# Nanobody substitutions at a helix-and-loop site of a DUF2493 protein

A helical methionine stood out on the target, a DUF2493 domain-containing protein, because side chains from CDR1, CDR2 and the framework of the starting nanobody converged on it. All structures and binding effects described here were predicted by computer, and none was measured in a laboratory.

Target sequence: MRVLITGGRDYSDYLALKTAMDMLPNKPSVVIHGNARGADALADRWALESGVFVLRMPALWDTQGKSAGMRRNAAMISLAFPEYCVAFPGGRGTAGMVELCRKAGIPVWVPY

Starting binder: EVQLVESGGGLVQPGGSLTLSCAASGFTFSPDAMAWYRQAPGKKRELVAGIRSDLRASYMDSVKGRFTISRDNAKNSVYLQMNSLRAEDTAVYYCAAFLFTRRTVLSYWGQGTLVTVSS

The two are predicted to dock like this:
Amino acid sequence: MRVLITGGRDYSDYLALKTAMDMLPNKPSVVIHGNARGADALADRWALESGVFVLRMPALWDTQGKSAGMRRNAAMISLAFPEYCVAFPGGRGTAGMVELCRKAGIPVWVPY
Amino acid sequence: EVQLVESGGGLVQPGGSLTLSCAASGFTFSPDAMAWYRQAPGKKRELVAGIRSDLRASYMDSVKGRFTISRDNAKNSVYLQMNSLRAEDTAVYYCAAFLFTRRTVLSYWGQGTLVTVSS
Repeated sequence: MRVLITGGRDYSDYLALKTAMDMLPNKPSVVIHGNARGADALADRWALESGVFVLRMPALWDTQGKSAGMRRNAAMISLAFPEYCVAFPGGRGTAGMVELCRKAGIPVWVPY
Repeated sequence: EVQLVESGGGLVQPGGSLTLSCAASGFTFSPDAMAWYRQAPGKKRELVAGIRSDLRASYMDSVKGRFTISRDNAKNSVYLQMNSLRAEDTAVYYCAAFLFTRRTVLSYWGQGTLVTVSS
């Protein structure tokens, strides 16, 4: 199961994230995230500690400016083909990622 | 229709114990996962413990060793045994149940039960 993780840059509760990820019916084959701080960094840590592949999609801020985050989020869907999305608390960027997943027919789990 | 109803909340002194129960009705099958969440005043709701249908349990660190989650698949019930309670455990506790499908995640939530840990 290819799982996309999204959440806020200030999300810091690793053990809540771990508890949620451990409840998934199947262990992820890969964790996909935007390589930001916060939820992305915690998901990266969880994947490495759990022996799960990581696919990191950093935003191209230097060349794409303010639109880089949104473009990166769309690219995660079109290039990594996530099968599930797990969304942790966050702001407008997280809400936007969730909306993109739902429009693409990707199930979104909000474990809070 | 599907309903989750929590019970067992109340006022308890620090160091005390409580058992929370969650009764599910309207289900004809076992949910893939059940969990307890809590929300303190002015705080975001947080996952406390989760348990899968195969009875594998997971906990947040602050409750590990003090709280035990269990479930009865025949009754579709989930329980939280809370020991060595602290003031910071004061919150409204919510039961949740989840079904993970290829197309969607079905989420069901209870109304909550208040736990107050105070002298």

Numbering is sequential along each chain and follows no antibody scheme. The methionine, target M23, lay against binder A33, A35, L47 and R52. Binder F98, F100 and V105 in CDR3 covered a second patch formed by target P25, Y84 and W109. Each candidate was made from the best design so far, called the parent, and compared with it. Substitutions always refer to the binder.

## CDR contacts with the helix and the aromatic patch

R52W+V105I was predicted to weaken binding and was dropped. In the parent, binder R52 rested on target M23, and binder V105 on target Y84 and W109. Both replacements added bulk and may have crowded those contacts, but the candidate could not be placed reliably.

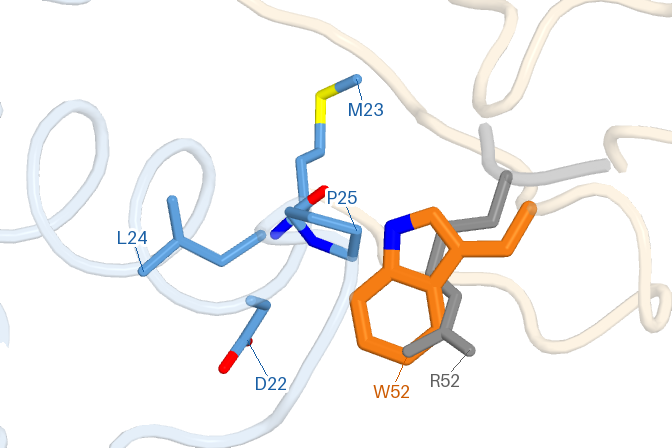
R52W near target D22, M23, L24 and P25, with the old side chain gray, the new one orange and target residues blue. Each close-up shows one of several predicted models, with close polar atoms joined by dashes; the text goes by what most predictions agree on, which may be fewer bonds.

M34D was predicted to be tolerated, with no gain, so the parent stayed. Binder M34 had only grazed target M23, which suggested there was little contact to lose. The pose of the aspartate variant was uncertain.

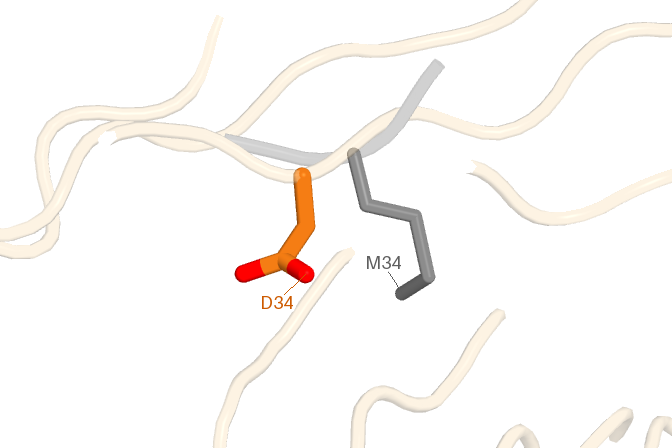
M34D, with no target residue close enough to be drawn.

Predicted affinity decreased with G50R+S58D. Binder G50 had brushed target T19 and M23, while binder S58 lay against T19. Charges may have been unwelcome beside these uncharged side chains, although no dependable pose was available to support that inference.

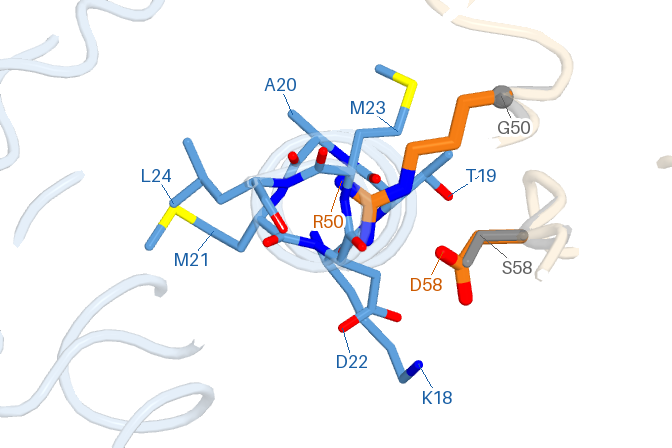
G50R+S58D laid onto the parent's pose, beside target residues K18 to L24.

T101V left predicted affinity about unchanged and was not adopted. Binder T101 had made a backbone hydrogen bond to target Y84, whereas valine made no consistent target contact. The binder also took a different pose, so the comparison said little about the value of that bond.

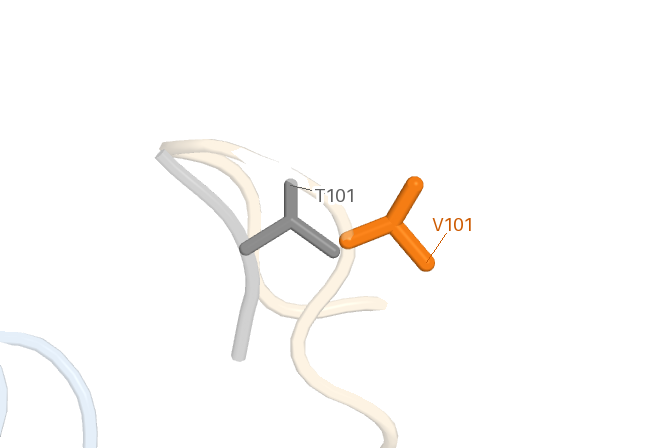
T101V with the parent laid onto the new pose and no target residue close enough to be drawn.

G50K+R103I was inferior by the score. Binder G50 had sat at the edge of target T19 and M23, and binder R103 at the edge of target P107. The new contacts could not be assigned with confidence. As with arginine, a long cationic side chain may have lacked room at position 50, but neither was tested alone.

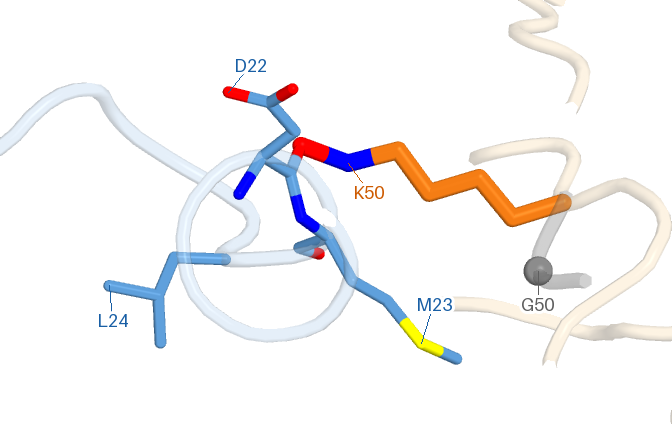
G50K beside target D22, M23 and L24.

S58T was predicted to strengthen binding, and this candidate became the parent. Serine had contacted target T19, while threonine reached both T19 and D22. Its extra methyl group probably improved the fit against the helix, even though binder Y59 lost its backbone hydrogen bond to T19.

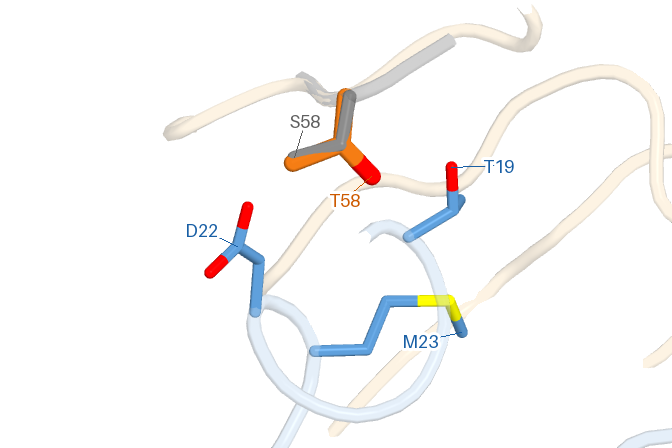
S58T beside target T19, D22 and M23.

F100V was predicted to be severely damaging. The ring of binder F100 had lain against target P25, Y84 and W109, and the valine variant had no reliable pose. A short branched side chain was probably unable to span this ring-lined surface.

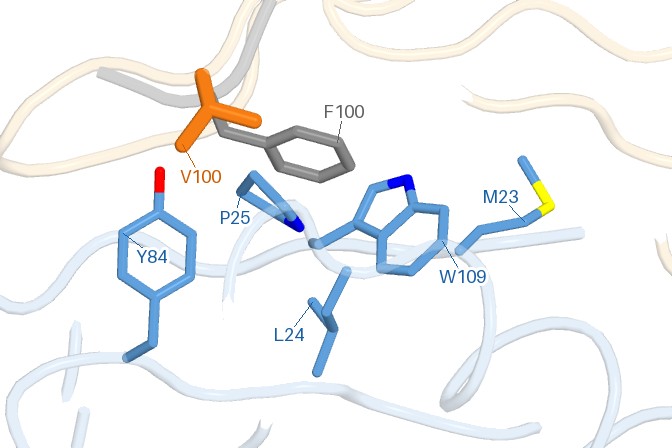
F100V laid onto the parent's pose, near target P25, Y84 and W109.

## CDR1 and CDR2 around target D22 and M23

The D32G+R56F candidate was predicted to bind more tightly, and both substitutions were carried forward. Position 32 had no stable target contact before or after, while F56 made a light contact with target D22 that arginine had lacked. Elsewhere, binder V105 gained contact with target V108, and binder R52 lost a hydrogen bond to the backbone of target L24. A subtle reseating may have helped, but neither substitution could be credited alone.

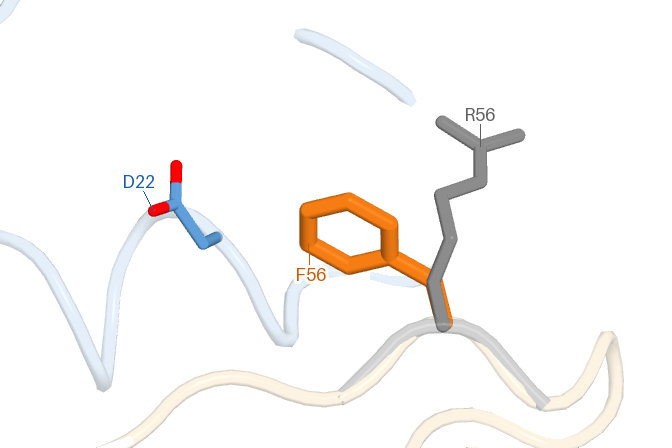
R56F beside target D22.

Predicted affinity decreased sharply with A33W+R103F. Tryptophan met target M23 as alanine had, and position 103 still skimmed target P107, though no longer G105. However, binder L47 and R52 lost their packing on M23, and binder T58 lost its packing on target D22. The large indole may have held the helix away from these neighbors.

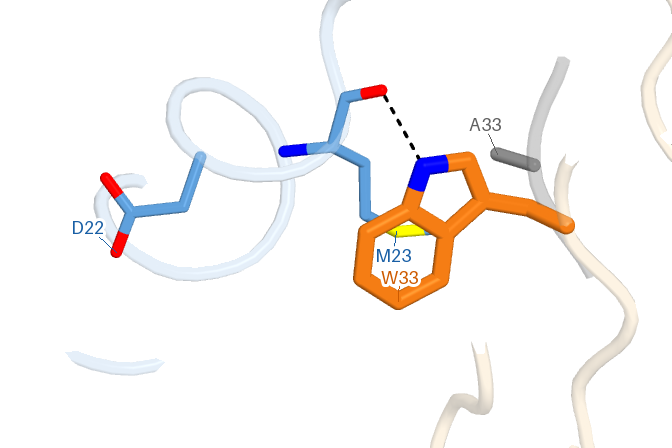
A33W beside target D22 and M23.

I51P was predicted to weaken binding greatly, although proline made closer contact with target M23 than isoleucine had. Binder L47 gained target A16 and binder F98 gained M23, but L47 and R52 lost M23, and binder Y37 lost target Y112. Proline restricts the backbone and lacks an amide hydrogen, so it may have distorted the base of CDR2.

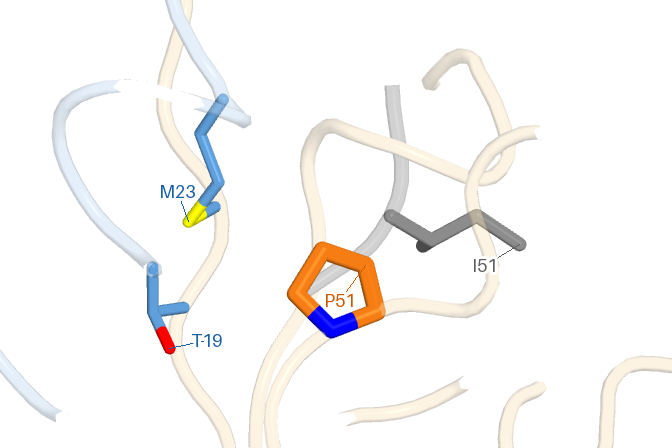
I51P beside target T19 and M23.

## CDR3 along the target's C-terminal loop

V105L was predicted to be damaging. Valine had fitted against target Y84, V108 and W109, whereas leucine kept only Y84 and W109. Binder F100 exchanged target Y84 for L24, and binder R45 gained a hydrogen bond to the backbone of target Y112. The longer side chain appeared to unsettle the packing of CDR3.

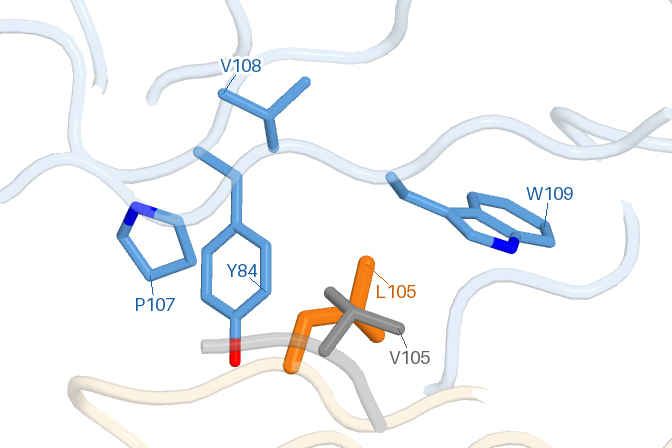
V105L beside target Y84, P107, V108 and W109.

T104A was predicted to be advantageous and entered the parent. Threonine had lightly touched target Y84 and P107, and alanine retained only the P107 contact. Binder F100 gained target L24, this time without losing Y84, so the smaller residue may have let the loop settle more closely.

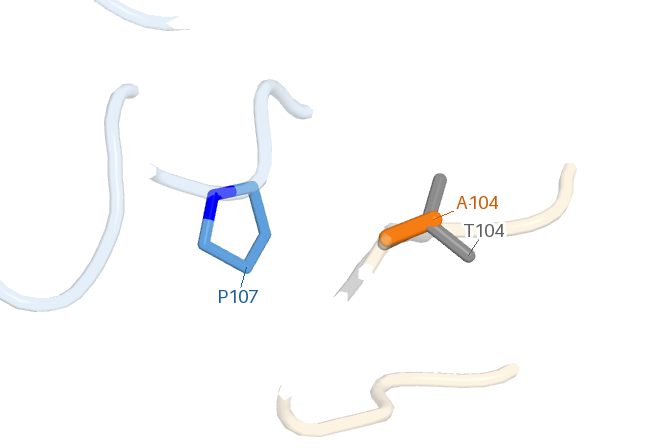
T104A beside target P107.

## Packing around target M23 and W109

F29I+A33I was superior by the score and became the parent. Position 29 made no lasting target contact in either form. Binder I33 lay against target M23 as alanine had, while binder A35 lost its contact there. A medium-sized aliphatic group plausibly suited the flexible, nonpolar methionine, although an indirect contribution from F29I could not be excluded.

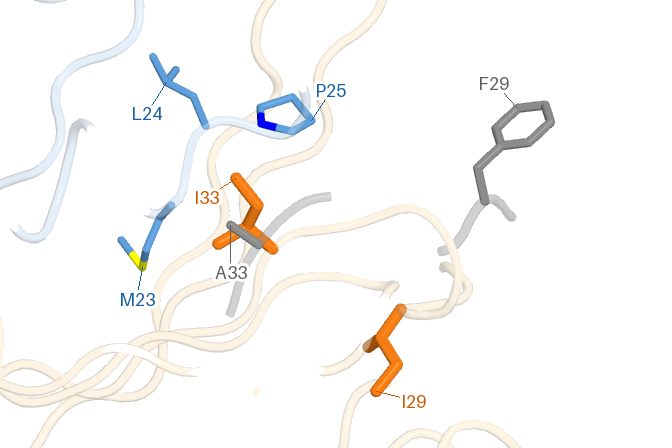
F29I+A33I with target M23, L24 and P25.

T58K+T101L was predicted to be tolerated but brought no advantage, and the parent was kept. Binder T58 by then only skirted target T19, D22 and M23. Lysine packed against T19 and M23 and formed a salt bridge with D22, but also approached the like charge of target K18. Binder L101 preserved the backbone hydrogen bond to target Y84. Binder F56 gained M23 as L47 lost it, and binder V105 gained target P107. These gains and costs may have canceled.

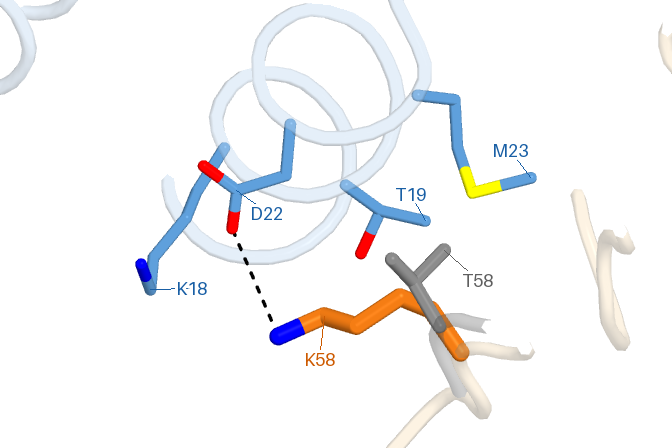
T58K beside target K18, T19, D22 and M23.

The I33F+V105N candidate was predicted to bind far more weakly. In the parent, binder I33 had covered target M23, and binder V105 had covered target Y84, V108 and W109. No trustworthy pose emerged for the candidate. An oversized ring at the first site or a polar amide at the second could each have been responsible.

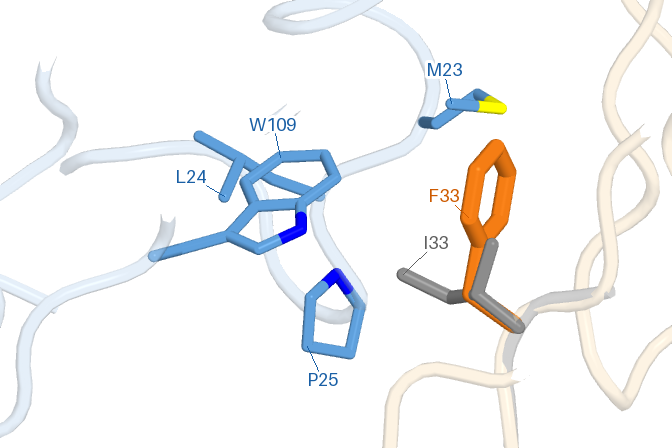
I33F laid onto the parent's pose, near target M23, L24, P25 and W109.

F98W+A104G was markedly inferior by the score. Tryptophan lay on target W109 as phenylalanine had, and glycine kept the faint contact with target P107 while adding one with Y84. These contacts did not explain the loss.

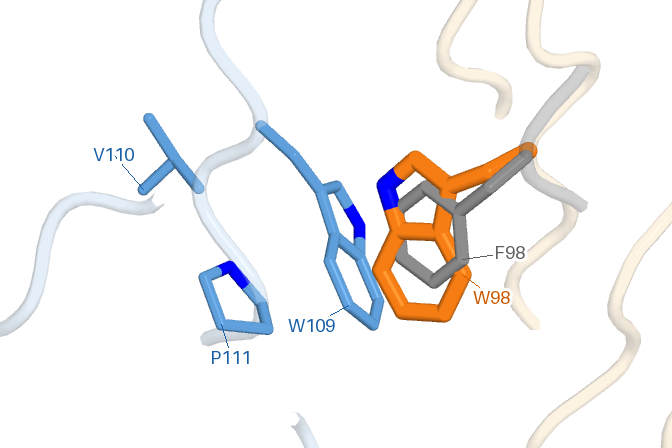
F98W beside target W109, V110 and P111.

I33G+T101S was predicted to be strongly damaging. Glycine scarcely reached target M23, where isoleucine had packed, and binder L47 also lost its hold on that residue. Serine kept the backbone hydrogen bond to target Y84. Reduced cover of the methionine was therefore the likelier cause, though it was not isolated.

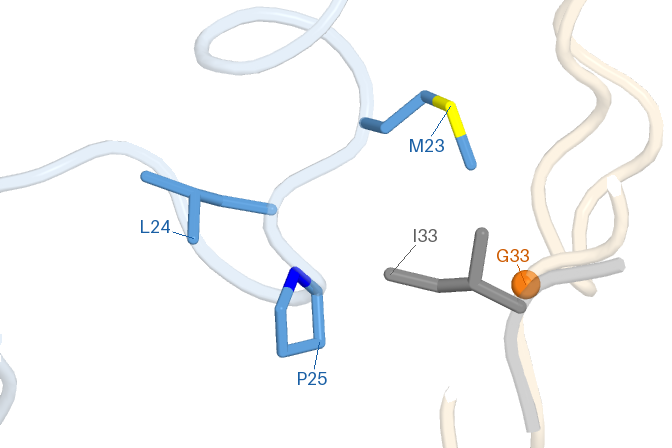
I33G beside target M23, L24 and P25.

With I51T+V105L, predicted affinity decreased steeply. Position 51 remained in marginal contact with target M23, while leucine at 105 lost target Y84 and V108 and kept only W109. V105L alone had cost less in an earlier parent, so a polar residue at 51 may have added to the damage.

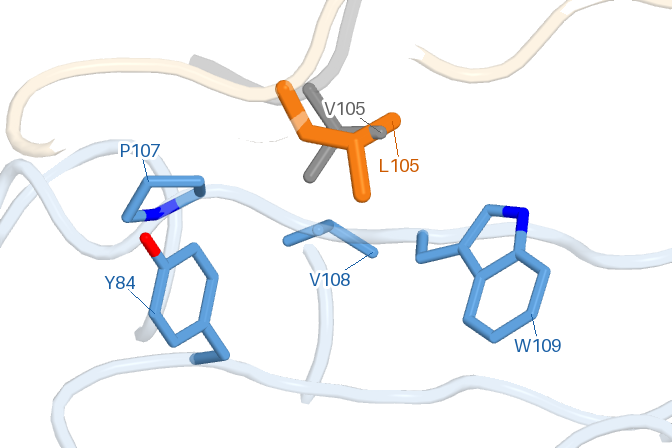
V105L with target Y84, P107, V108 and W109.

## The assembled interface

The best design carried F29I+D32G+A33I+R56F+S58T+T104A. It was predicted to bind far more tightly than the starting nanobody, and its interface was modelled with confidence.

Final binder: EVQLVESGGGLVQPGGSLTLSCAASGFTISPGIMAWYRQAPGKKRELVAGIRSDLFATYMDSVKGRFTISRDNAKNSVYLQMNSLRAEDTAVYYCAAFLFTRRAVLSYWGQGTLVTVSS

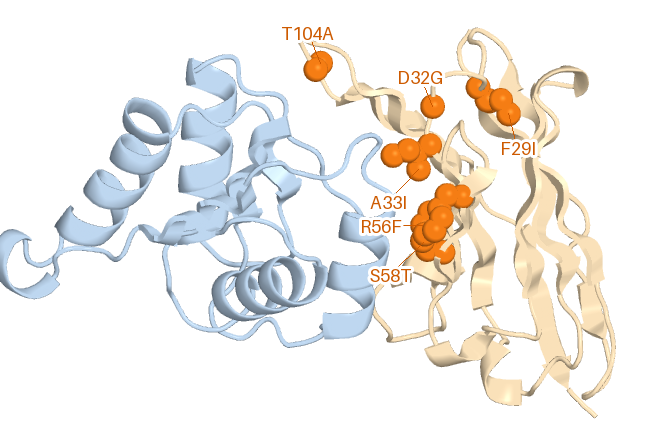
The final complex, with the target pale blue, the binder pale orange and side chains that differ from the start as orange spheres.

On the target helix, the predictions favored nonpolar cover of M23 by binder I33, L47 and the long side chain of R52. Isoleucine appeared to be the best size tried at 33, since candidates with glycine, phenylalanine or tryptophan fared much worse, although each carried a second substitution. Target D22 received packing from binder F56 and a hydrogen bond to its backbone from R52. Threonine was preferred to serine at 58, and a candidate with a salt bridge there gained nothing overall.

On the aromatic patch, the favored binder placed F100 across target L24, P25, Y84 and W109, F98 on target W109, and a compact valine at 105 against target Y84, V108 and W109. Alanine was preferred to threonine at 104, while position 101, which bonded through the backbone, seemed more permissive. The framework completed the interface, with binder Y37 on target P111 and Y112, binder W109 on Y112, and binder D61 on target L15.

The predictions argued against valine at binder position 100, leucine at 105 and proline at 51. Less directly, paired substitutions disfavored long cationic residues at 50, threonine at 51, tryptophan at 52 or 98, aspartate at 58, and isoleucine or asparagine at 105. Overall, they favored hydrophobic side chains closely matched in size to the surfaces around target M23 and W109.